The target is a possible staphylococcus nuclease homologue (SNase-like) from Synechococcales.

Target sequence: MGWRCWQSLCAALLASLMLAWPATAWAAEVLQVREPDLLLIGDHNRTYSVRLACIAPVAGEETAALKLLRAKLPRRQRVNLMPMGSRDGLLLARVRPLGQEQDLNDLLITAGLAQATETCQP

Starting binder sequence: SEEEEEEYEANQDLFKFSYVLDILLELGDKEGIRVALEIFRKRYPGDKFENFRQFAERMAEEVLKEIEELEAAQ

Backbone model:
Amino acid sequence: MGWRCWQSLCAALLASLMLAWPATAWAAEVLQVREPDLLLIGDHNRTYSVRLACIAPVAGEETAALKLLRAKLPRRQRVNLMPMGSRDGLLLARVRPLGQEQDLNDLLITAGLAQATETCQP
Amino acid sequence: SEEEEEEYEANQDLFKFSYVLDILLELGDKEGIRVALEIFRKRYPGDKFENFRQFAERMAEEVLKEIEELEAAQ
Repeated sequence: MGWRCWQSLCAALLASLMLAWPATAWAAEVLQVREPDLLLIGDHNRTYSVRLACIAPVAGEETAALKLLRAKLPRRQRVNLMPMGSRDGLLLARVRPLGQEQDLNDLLITAGLAQATETCQP
Repeated sequence: SEEEEEEYEANQDLFKFSYVLDILLELGDKEGIRVALEIFRKRYPGDKFENFRQFAERMAEEVLKEIEELEAAQ
């Protein structure tokens, strides 16, 4: 009965070989800023709708928040995601552009365009 | 910092895992998906990476569901 053994061996070999690929090639990219706290993020063939965790956007400041995020997220900006859970089919995460110390969640708070919330963690 | 480097590495491995899932989806290899998920979970144990493991699990569940739907459509 080699067929199931072959499948398991193929998966293990594939996972092991993927670890040998250059690390810098494997990062999510921002494709679009849809809302003041909602990004479309891509990884190869999949896309995710990601809501910025731990913040609530300030009402009436939507245009300023979008402008700031788009300035910080040039086309195909690579990011780190810190997953915080999911809600309504959306990933909740903190998102930090590679090469920057500040994540976008804190950036919006510092600019007065969002307020921190305590409901962001389990 | 060391915590930032660990999070960066976990991010990279998560999206490598996502790529492996795309390959296994094309092969229709449900058991391979379960094996790949277990490899990721063992590499990132503990409370620090629970949300990463949950995301990986959700990715795998979505791919398994896609395979099952394709099989049912035959």

All structures and outcomes here are computed predictions, and none has been measured.

## Design 1

Is binding predicted to be stronger or weaker with E4→D + F40→Y?

Weaker, so the starting binder remains the current lead. In binder helix 1, E4 grazes target R96 and E101, and the shorter D4 grazes only R96. Position 40, in helix 2, has no lasting target contact with either ring. Elsewhere, binder Q12 and I23 lose their packing against target W26 and L14, and binder K16 loses its hydrogen bond to the target M18 backbone, suggesting an indirect cost.

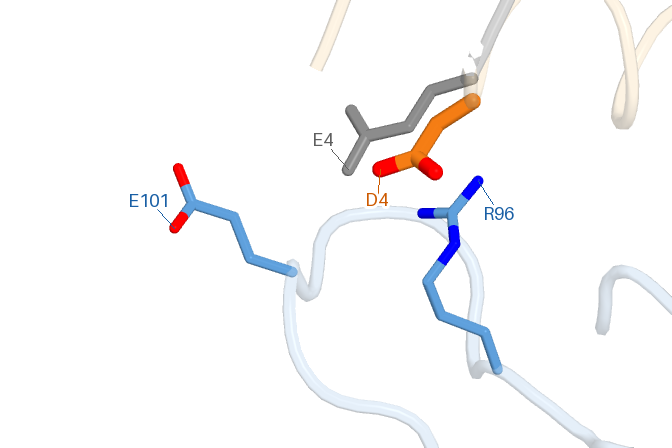
E4→D near target R96 and E101, with the old side chain gray, the new one orange and the target residues blue. The close-ups each come from a single predicted structure, whose polar contacts are dashed; the text counts only contacts that most of the models share.

## Design 2

How should S18→Y + V63→W rank against the current lead in predicted binding?

Far below it. Binder S18, in helix 1, hydrogen-bonds to target D43, while V63, in helix 3, only brushes target R46. The variant has no reliably modelled position on the target. Two large aromatic rings may crowd the interface, though either could be responsible.

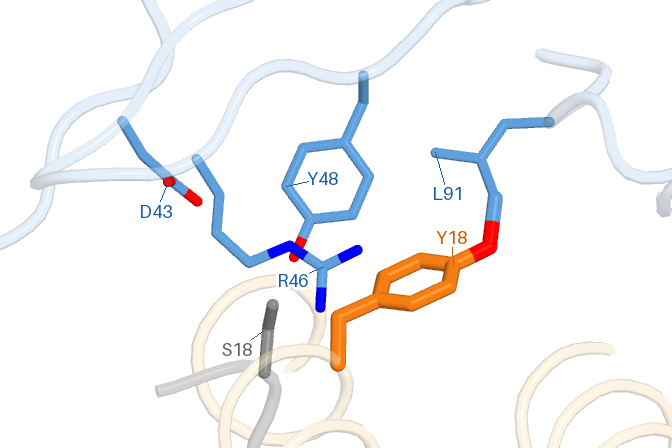
S18→Y with target D43, R46, Y48 and L91.

## Design 3

How does N51→G + F55→Y alter the way the binder recognises the target?

Predicted recognition worsens. In binder helix 3, N51 hydrogen-bonds to the backbone of target P83 and rests against P83 and M84. Glycine loses the bond and most of that contact, and may also loosen the helix. Binder Y55 keeps the phenylalanine's contacts with target Y48 and L91 and adds P83, so the visible loss lies at position 51, although neither substitution is tested alone.

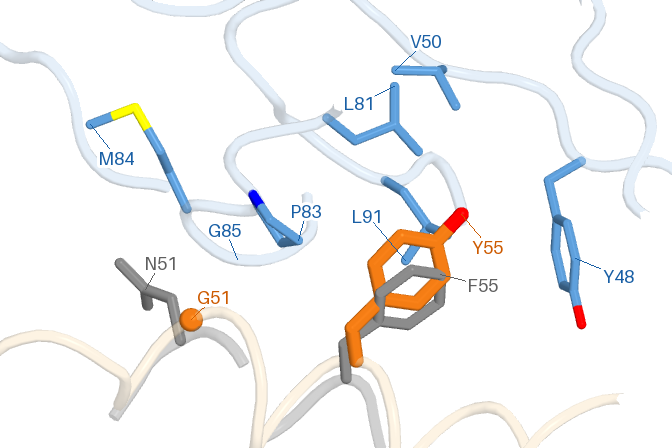
N51→G + F55→Y with target Y48, P83, M84 and L91.

## Design 4

Does D22→Y + E66→K gain or lose predicted affinity?

It loses a great deal. Binder D22, in helix 1, lies against target H44 and forms a salt bridge with R46, which binder E66 also skims from helix 3. No dependable complex emerges for the variant. Removing two negative charges near an arginine and adding a positive one plausibly turns attraction into repulsion.

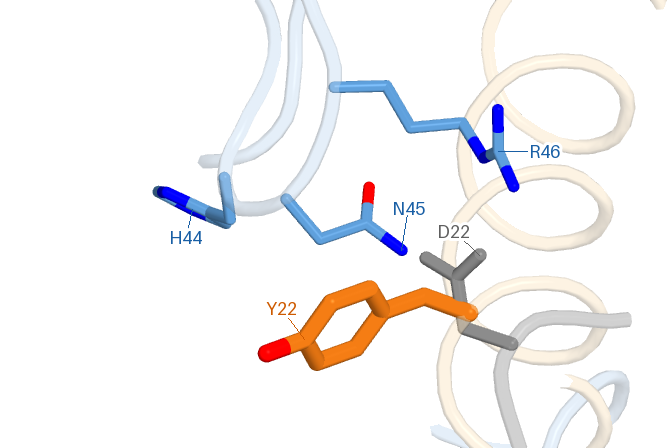
D22→Y beside target H44, N45 and R46.

## Design 5

With D13→N + F52→Y, is modelled binding stronger or weaker?

Weaker. Binder position 13, in helix 1, touches target L19 as either aspartate or asparagine. In helix 3, F52 sits against target M82 and P83, whereas Y52 keeps only P83. The added hydroxyl may suit this nonpolar patch poorly, but its effect cannot be separated from that of N13.

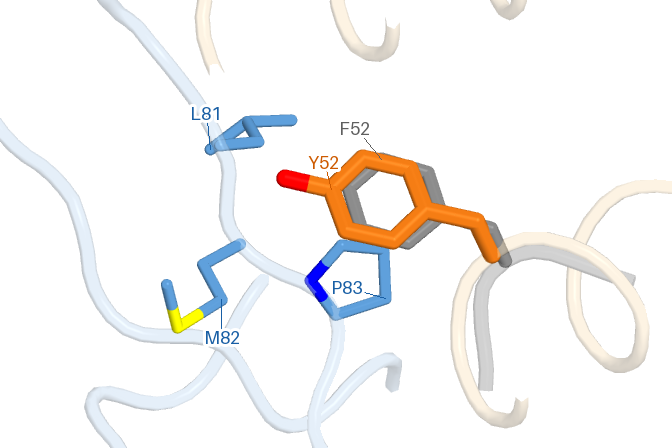
F52→Y beside target L81, M82 and P83.

## Design 6

Where does E7→P + N11→H rank beside the current lead in predicted binding?

Below it. Binder position 7 still touches target M82. H11 preserves the asparagine's packing against target N80 and L81 and its bond to the L81 backbone, and adds hydrogen bonds to N80 and the V79 backbone. However, binder Q12 stops packing against target W26. Proline lacks the backbone NH that a helix needs, so strain in helix 1 may outweigh the new bonds.

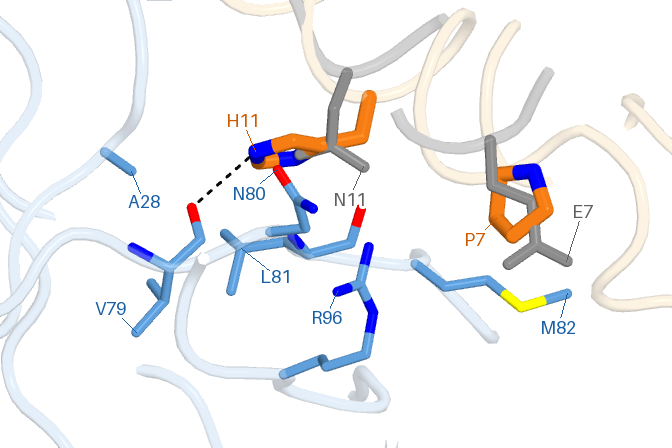
E7→P + N11→H with target V79, N80, L81 and M82.

## Design 7

What does K16→T + F52→L do to recognition of the target?

Recognition is predicted to worsen. Binder K16, in helix 1, bonds to the target M18 backbone and lies along W26, while binder F52 covers target M82 and P83. The variant cannot be placed with confidence. Threonine probably lacks the lysine's reach, and leucine offers no flat ring to set against the proline.

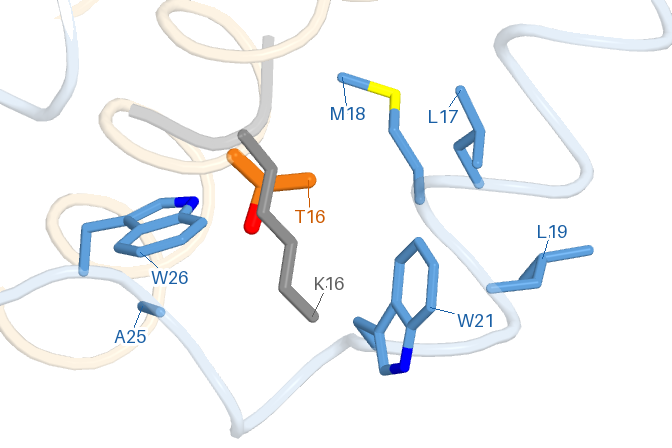
K16→T with target M18, L19, W21 and W26.

## Design 8

Is affinity expected to rise or fall with N11→T + N51→Q?

It is expected to fall. Binder T11 retains the contacts with target N80 and L81, including the backbone hydrogen bond. Binder Q51 still meets target P83 and M84 but no longer bonds to the P83 backbone, perhaps because its amide sits one carbon farther out. A new hydrogen bond from binder D22 to target N45 does not make up the difference.

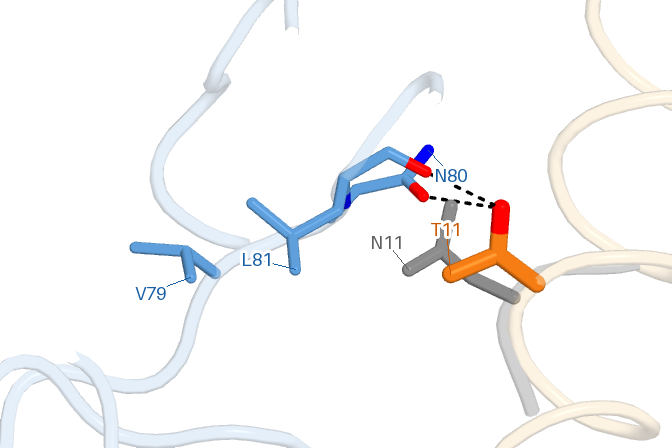
N11→T beside target V79, N80 and L81.

## Design 9

Which word fits the predicted binding of K16→V + Y19→N, stronger or weaker?

Weaker, by a wide margin. Binder K16 and Y19 sit about a turn apart on helix 1 and both engage target M18 and W26, with Y19 also reaching H44. The variant has no trustworthy bound arrangement. Shortening both side chains probably strips away much of the cover over the target's methionine and tryptophan.

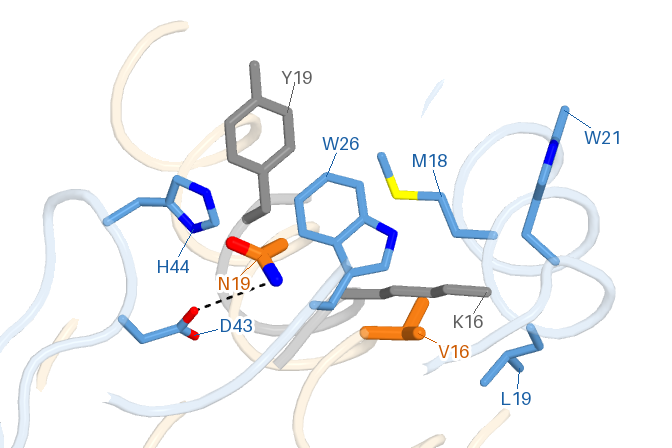
K16→V + Y19→N with target M18, W26 and H44.

## Design 10

How does N51→M + F55→V compare with the current lead in computed binding?

It ranks far below. Binder N51 bonds to the target P83 backbone, and F55 rests against target Y48 and L91. The new contacts are too uncertain to describe. Methionine's side chain cannot donate that hydrogen bond, and valine is smaller than phenylalanine and less suited to a helix, so both may weaken the hold of helix 3.

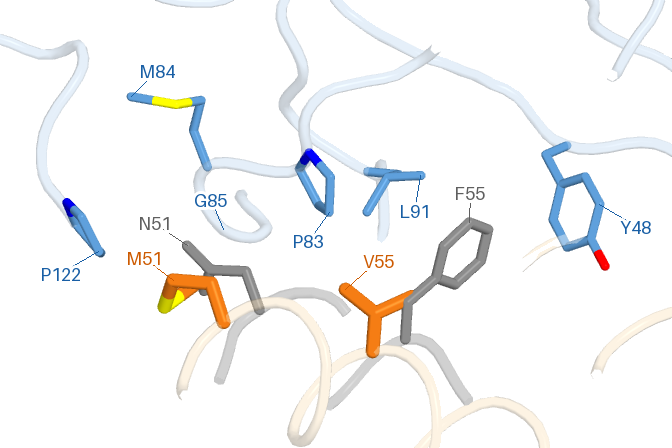
N51→M + F55→V with target Y48, P83, M84 and L91.

## Design 11

How does recognition change with N11→T + K16→F?

It worsens in the prediction. Binder T11 again keeps the contacts with target N80 and L81. Binder F16 lies against target M18 and W26, but its ring cannot replace the lysine's hydrogen bond to the M18 backbone. This suggests that position 16 benefits from a polar tip as well as a nonpolar stem.

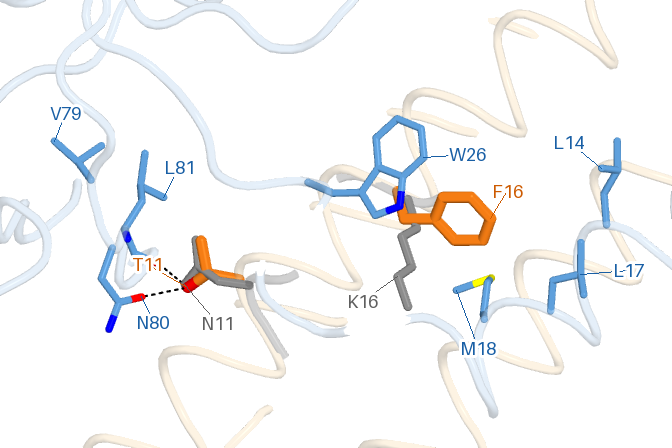
N11→T + K16→F with target M18, W26, N80 and L81.

## Design 12

Does the binder gain or lose predicted affinity with E4→D + D13→L?

It gains, and this design becomes the current lead, carrying both substitutions forward. Binder D4 grazes target R96 and no longer reaches E101. Binder L13 touches target L19 as the aspartate did, but now a hydrophobic side chain meets that leucine in place of a charge. The better match is a plausible source of the gain, since E4→D also appears in the weaker design 1, though D13→L is never isolated.

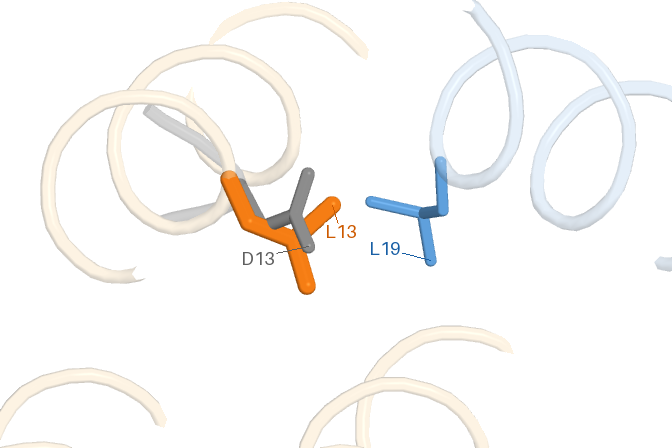
D13→L beside target L19.

## Design 13

Is binding expected to be stronger or weaker after N51→W + F52→Y?

Much weaker. In the current lead, these binder neighbours together cover target M82, P83 and M84, with N51 bonded to the P83 backbone. The variant finds no convincing placement. Tryptophan may be too bulky for the asparagine's site, and F52→Y has already featured in one setback.

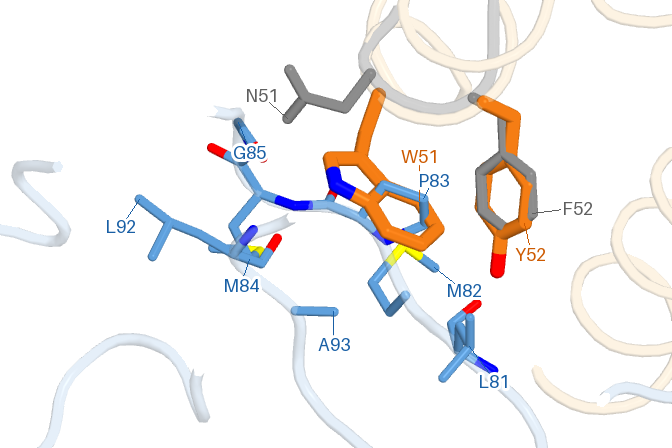
N51→W + F52→Y laid onto the earlier design's pose, near target M82, P83 and M84.

## Design 14

Does N51→W + M59→Q rank above or below the current lead in predicted binding?

Far below. Binder N51 engages target P83 and M84, and M59, two turns along helix 3, leans on target Y48. Again the bound geometry is unresolved. Both designs with W51 fare very poorly, which points toward its bulk, but a polar glutamine may also be a poorer partner for the tyrosine ring.

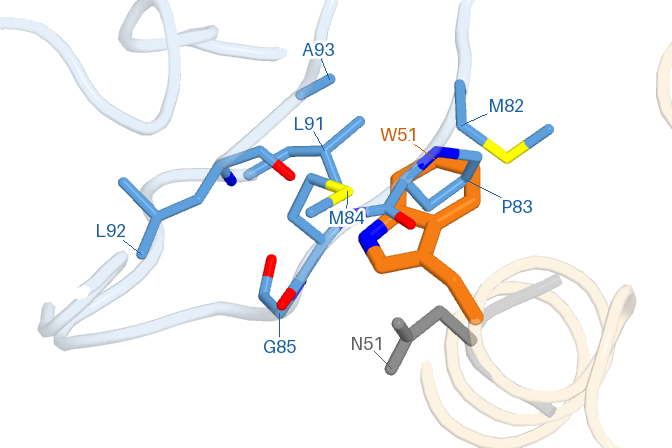
N51→W laid onto the earlier design's pose, near target M82, P83, M84 and G85.

## Design 15

How does N11→T + S18→L affect the binder's recognition of the target?

Predicted recognition improves, and both substitutions join the current lead. Binder T11 keeps its packing and backbone bond with target L81 but leaves N80. At binder position 18, leucine trades the serine's hydrogen bond to target D43 for hydrophobic contact with Y48 and L91.

The binder also shifts on the target. Its D4 gains a salt bridge to target R96 and a bond to the G99 backbone, and its E7 leaves target M82 to bond with N80. Binder F15 and Y19 let go of target D43 and H44, respectively. Since N11→T appears in two earlier losses, L18 is the likelier driver, though the two may act together.

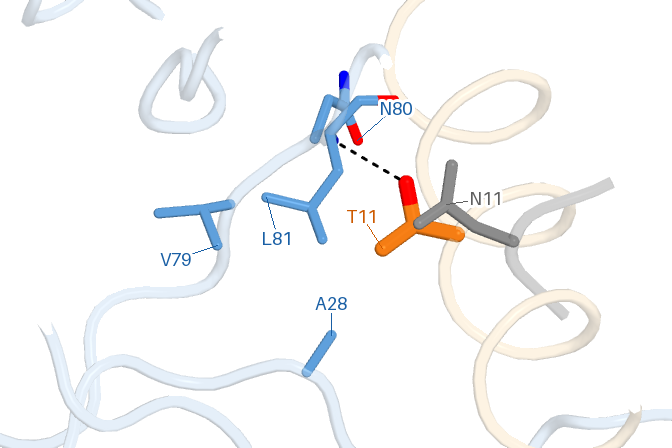
N11→T with target A28, V79, N80 and L81.

## Design 16

Is modelled affinity gained or lost with V20→L + Y44→L?

It is gained, and the current lead takes on both substitutions. In binder helix 1, V20 touches target M18 and L19. The longer L20 gives up M18, keeps L19 and reaches L14 and A15, probably fitting this hydrophobic target helix better. Binder position 44, in a loop, has no persistent target contact before or after. Its neighbour R43 gains a hydrogen bond to the target L19 backbone, however, so L44 could help indirectly.

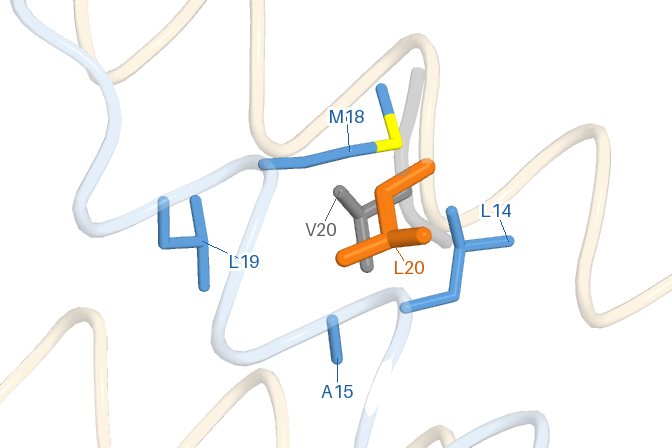
V20→L with target L14, A15, M18 and L19.

## Design 17

Does Y8→F + F15→G make predicted binding stronger or weaker?

Far weaker. Both positions lie in binder helix 1. F8 stays against target R78, V79 and L98, but lacks the hydroxyl and loses the tyrosine's bond to the A28 backbone. Binder F15 nestles among target A28, I41, Y48 and L81, whereas G15 merely skims W26 and D43. Binder L18 also loses target Y48 and L91, and contacts around target N80 rearrange. Emptying the F15 site probably costs the most, though the pairing leaves that unproven.

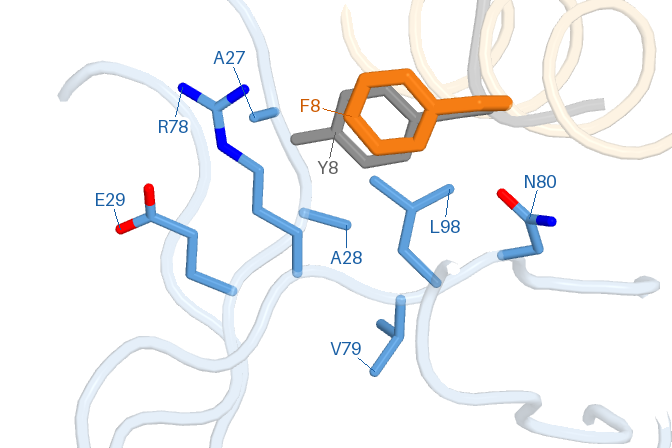
Y8→F with target A28, R78, V79, N80 and L98.

## Design 18

How should Y8→I + E9→P rank against the current lead in modelled binding?

Far below it. Binder Y8 bonds to the target A28 backbone and fits against A28, R78, V79 and L98, while E9 hardly reaches target A23. No reliable complex is predicted for the variant. Isoleucine supplies neither ring nor hydroxyl, and proline may distort helix 1 even from a position with little target contact.

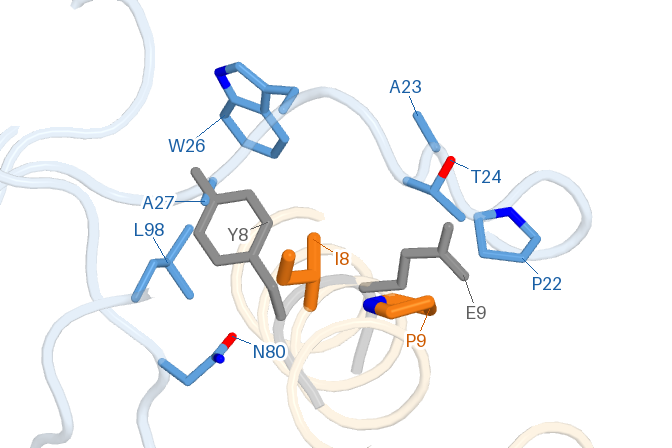
Y8→I + E9→P with target A23, W26, N80 and L98.

## Design 19

What happens to recognition with R43→H + F52→Y?

It is predicted to worsen, so the current lead stands. In binder helix 2, R43 bonds to the target L19 backbone, while the shorter histidine only rests against A20. Binder Y52 keeps target M82 and P83 and adds a bond to the L81 backbone, but binder Q12 loses its packing against target W26. Every design containing F52→Y loses ground, always with a second substitution, and here the tyrosine's own contacts do not explain the loss.

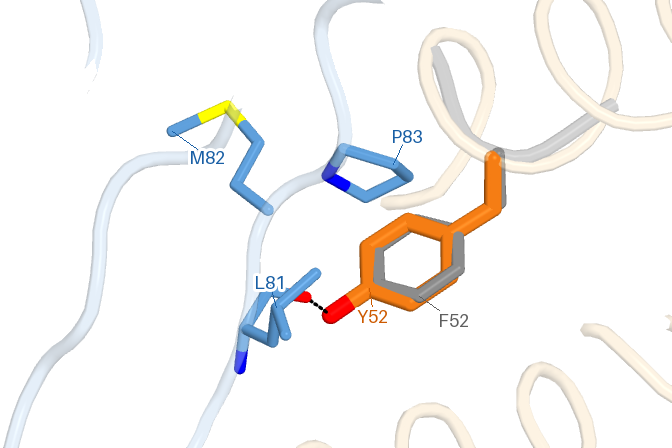
F52→Y with target L81, M82 and P83.

## The overall picture

Design 16 is the best overall, with predicted binding far better than that of the start. It carries E4→D + N11→T + D13→L + S18→L + V20→L + Y44→L.

Final binder sequence: SEEDEEEYEATQLLFKFLYLLDILLELGDKEGIRVALEIFRKRLPGDKFENFRQFAERMAEEVLKEIEELEAAQ

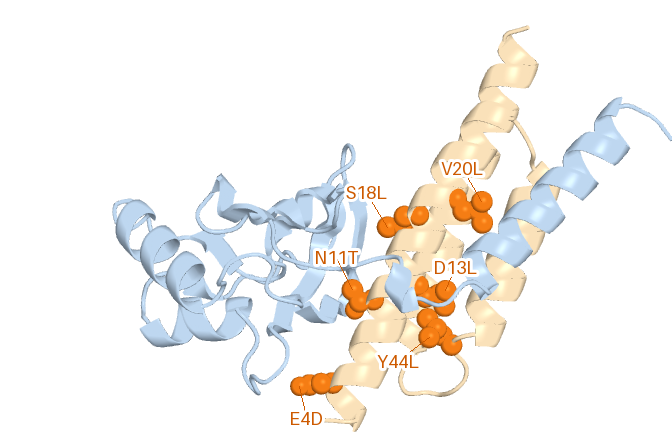
The whole final complex, with the target pale blue, the binder pale orange and the side chains that differ from the start as orange spheres.

What does this target want from a binder?

The predictions favor an interface carried mainly by binder helix 1, with aromatic side chains at three positions: Y8 against target A28, R78, V79 and L98, F15 among target A28, I41, Y48 and L81, and Y19 over target M18 and W26. They favor leucines at binder positions 13 and 20, facing the hydrophobic target helix around L19, and at 18, facing target Y48 and L91. In binder helix 3, they favor a compact asparagine at 51 and phenylalanines at 52 and 55, which together cover target M82, P83 and L91.

Around this core, the favored polar groups often meet the target's backbone: binder T11 bonds to target L81, the long K16 to target M18 and W21, and R43 to target L19. Acidic side chains at binder positions 4 and 7 pair with target R96, and one at 22 pairs with target R46.

Because substitutions come in pairs, these preferences are inferences. The predictions argue against proline or glycine within the contacting helices, very bulky rings at binder positions 18 and 51, smaller replacements for the aromatic anchors, and loss of the lysine at 16 or the negative charge facing target R46.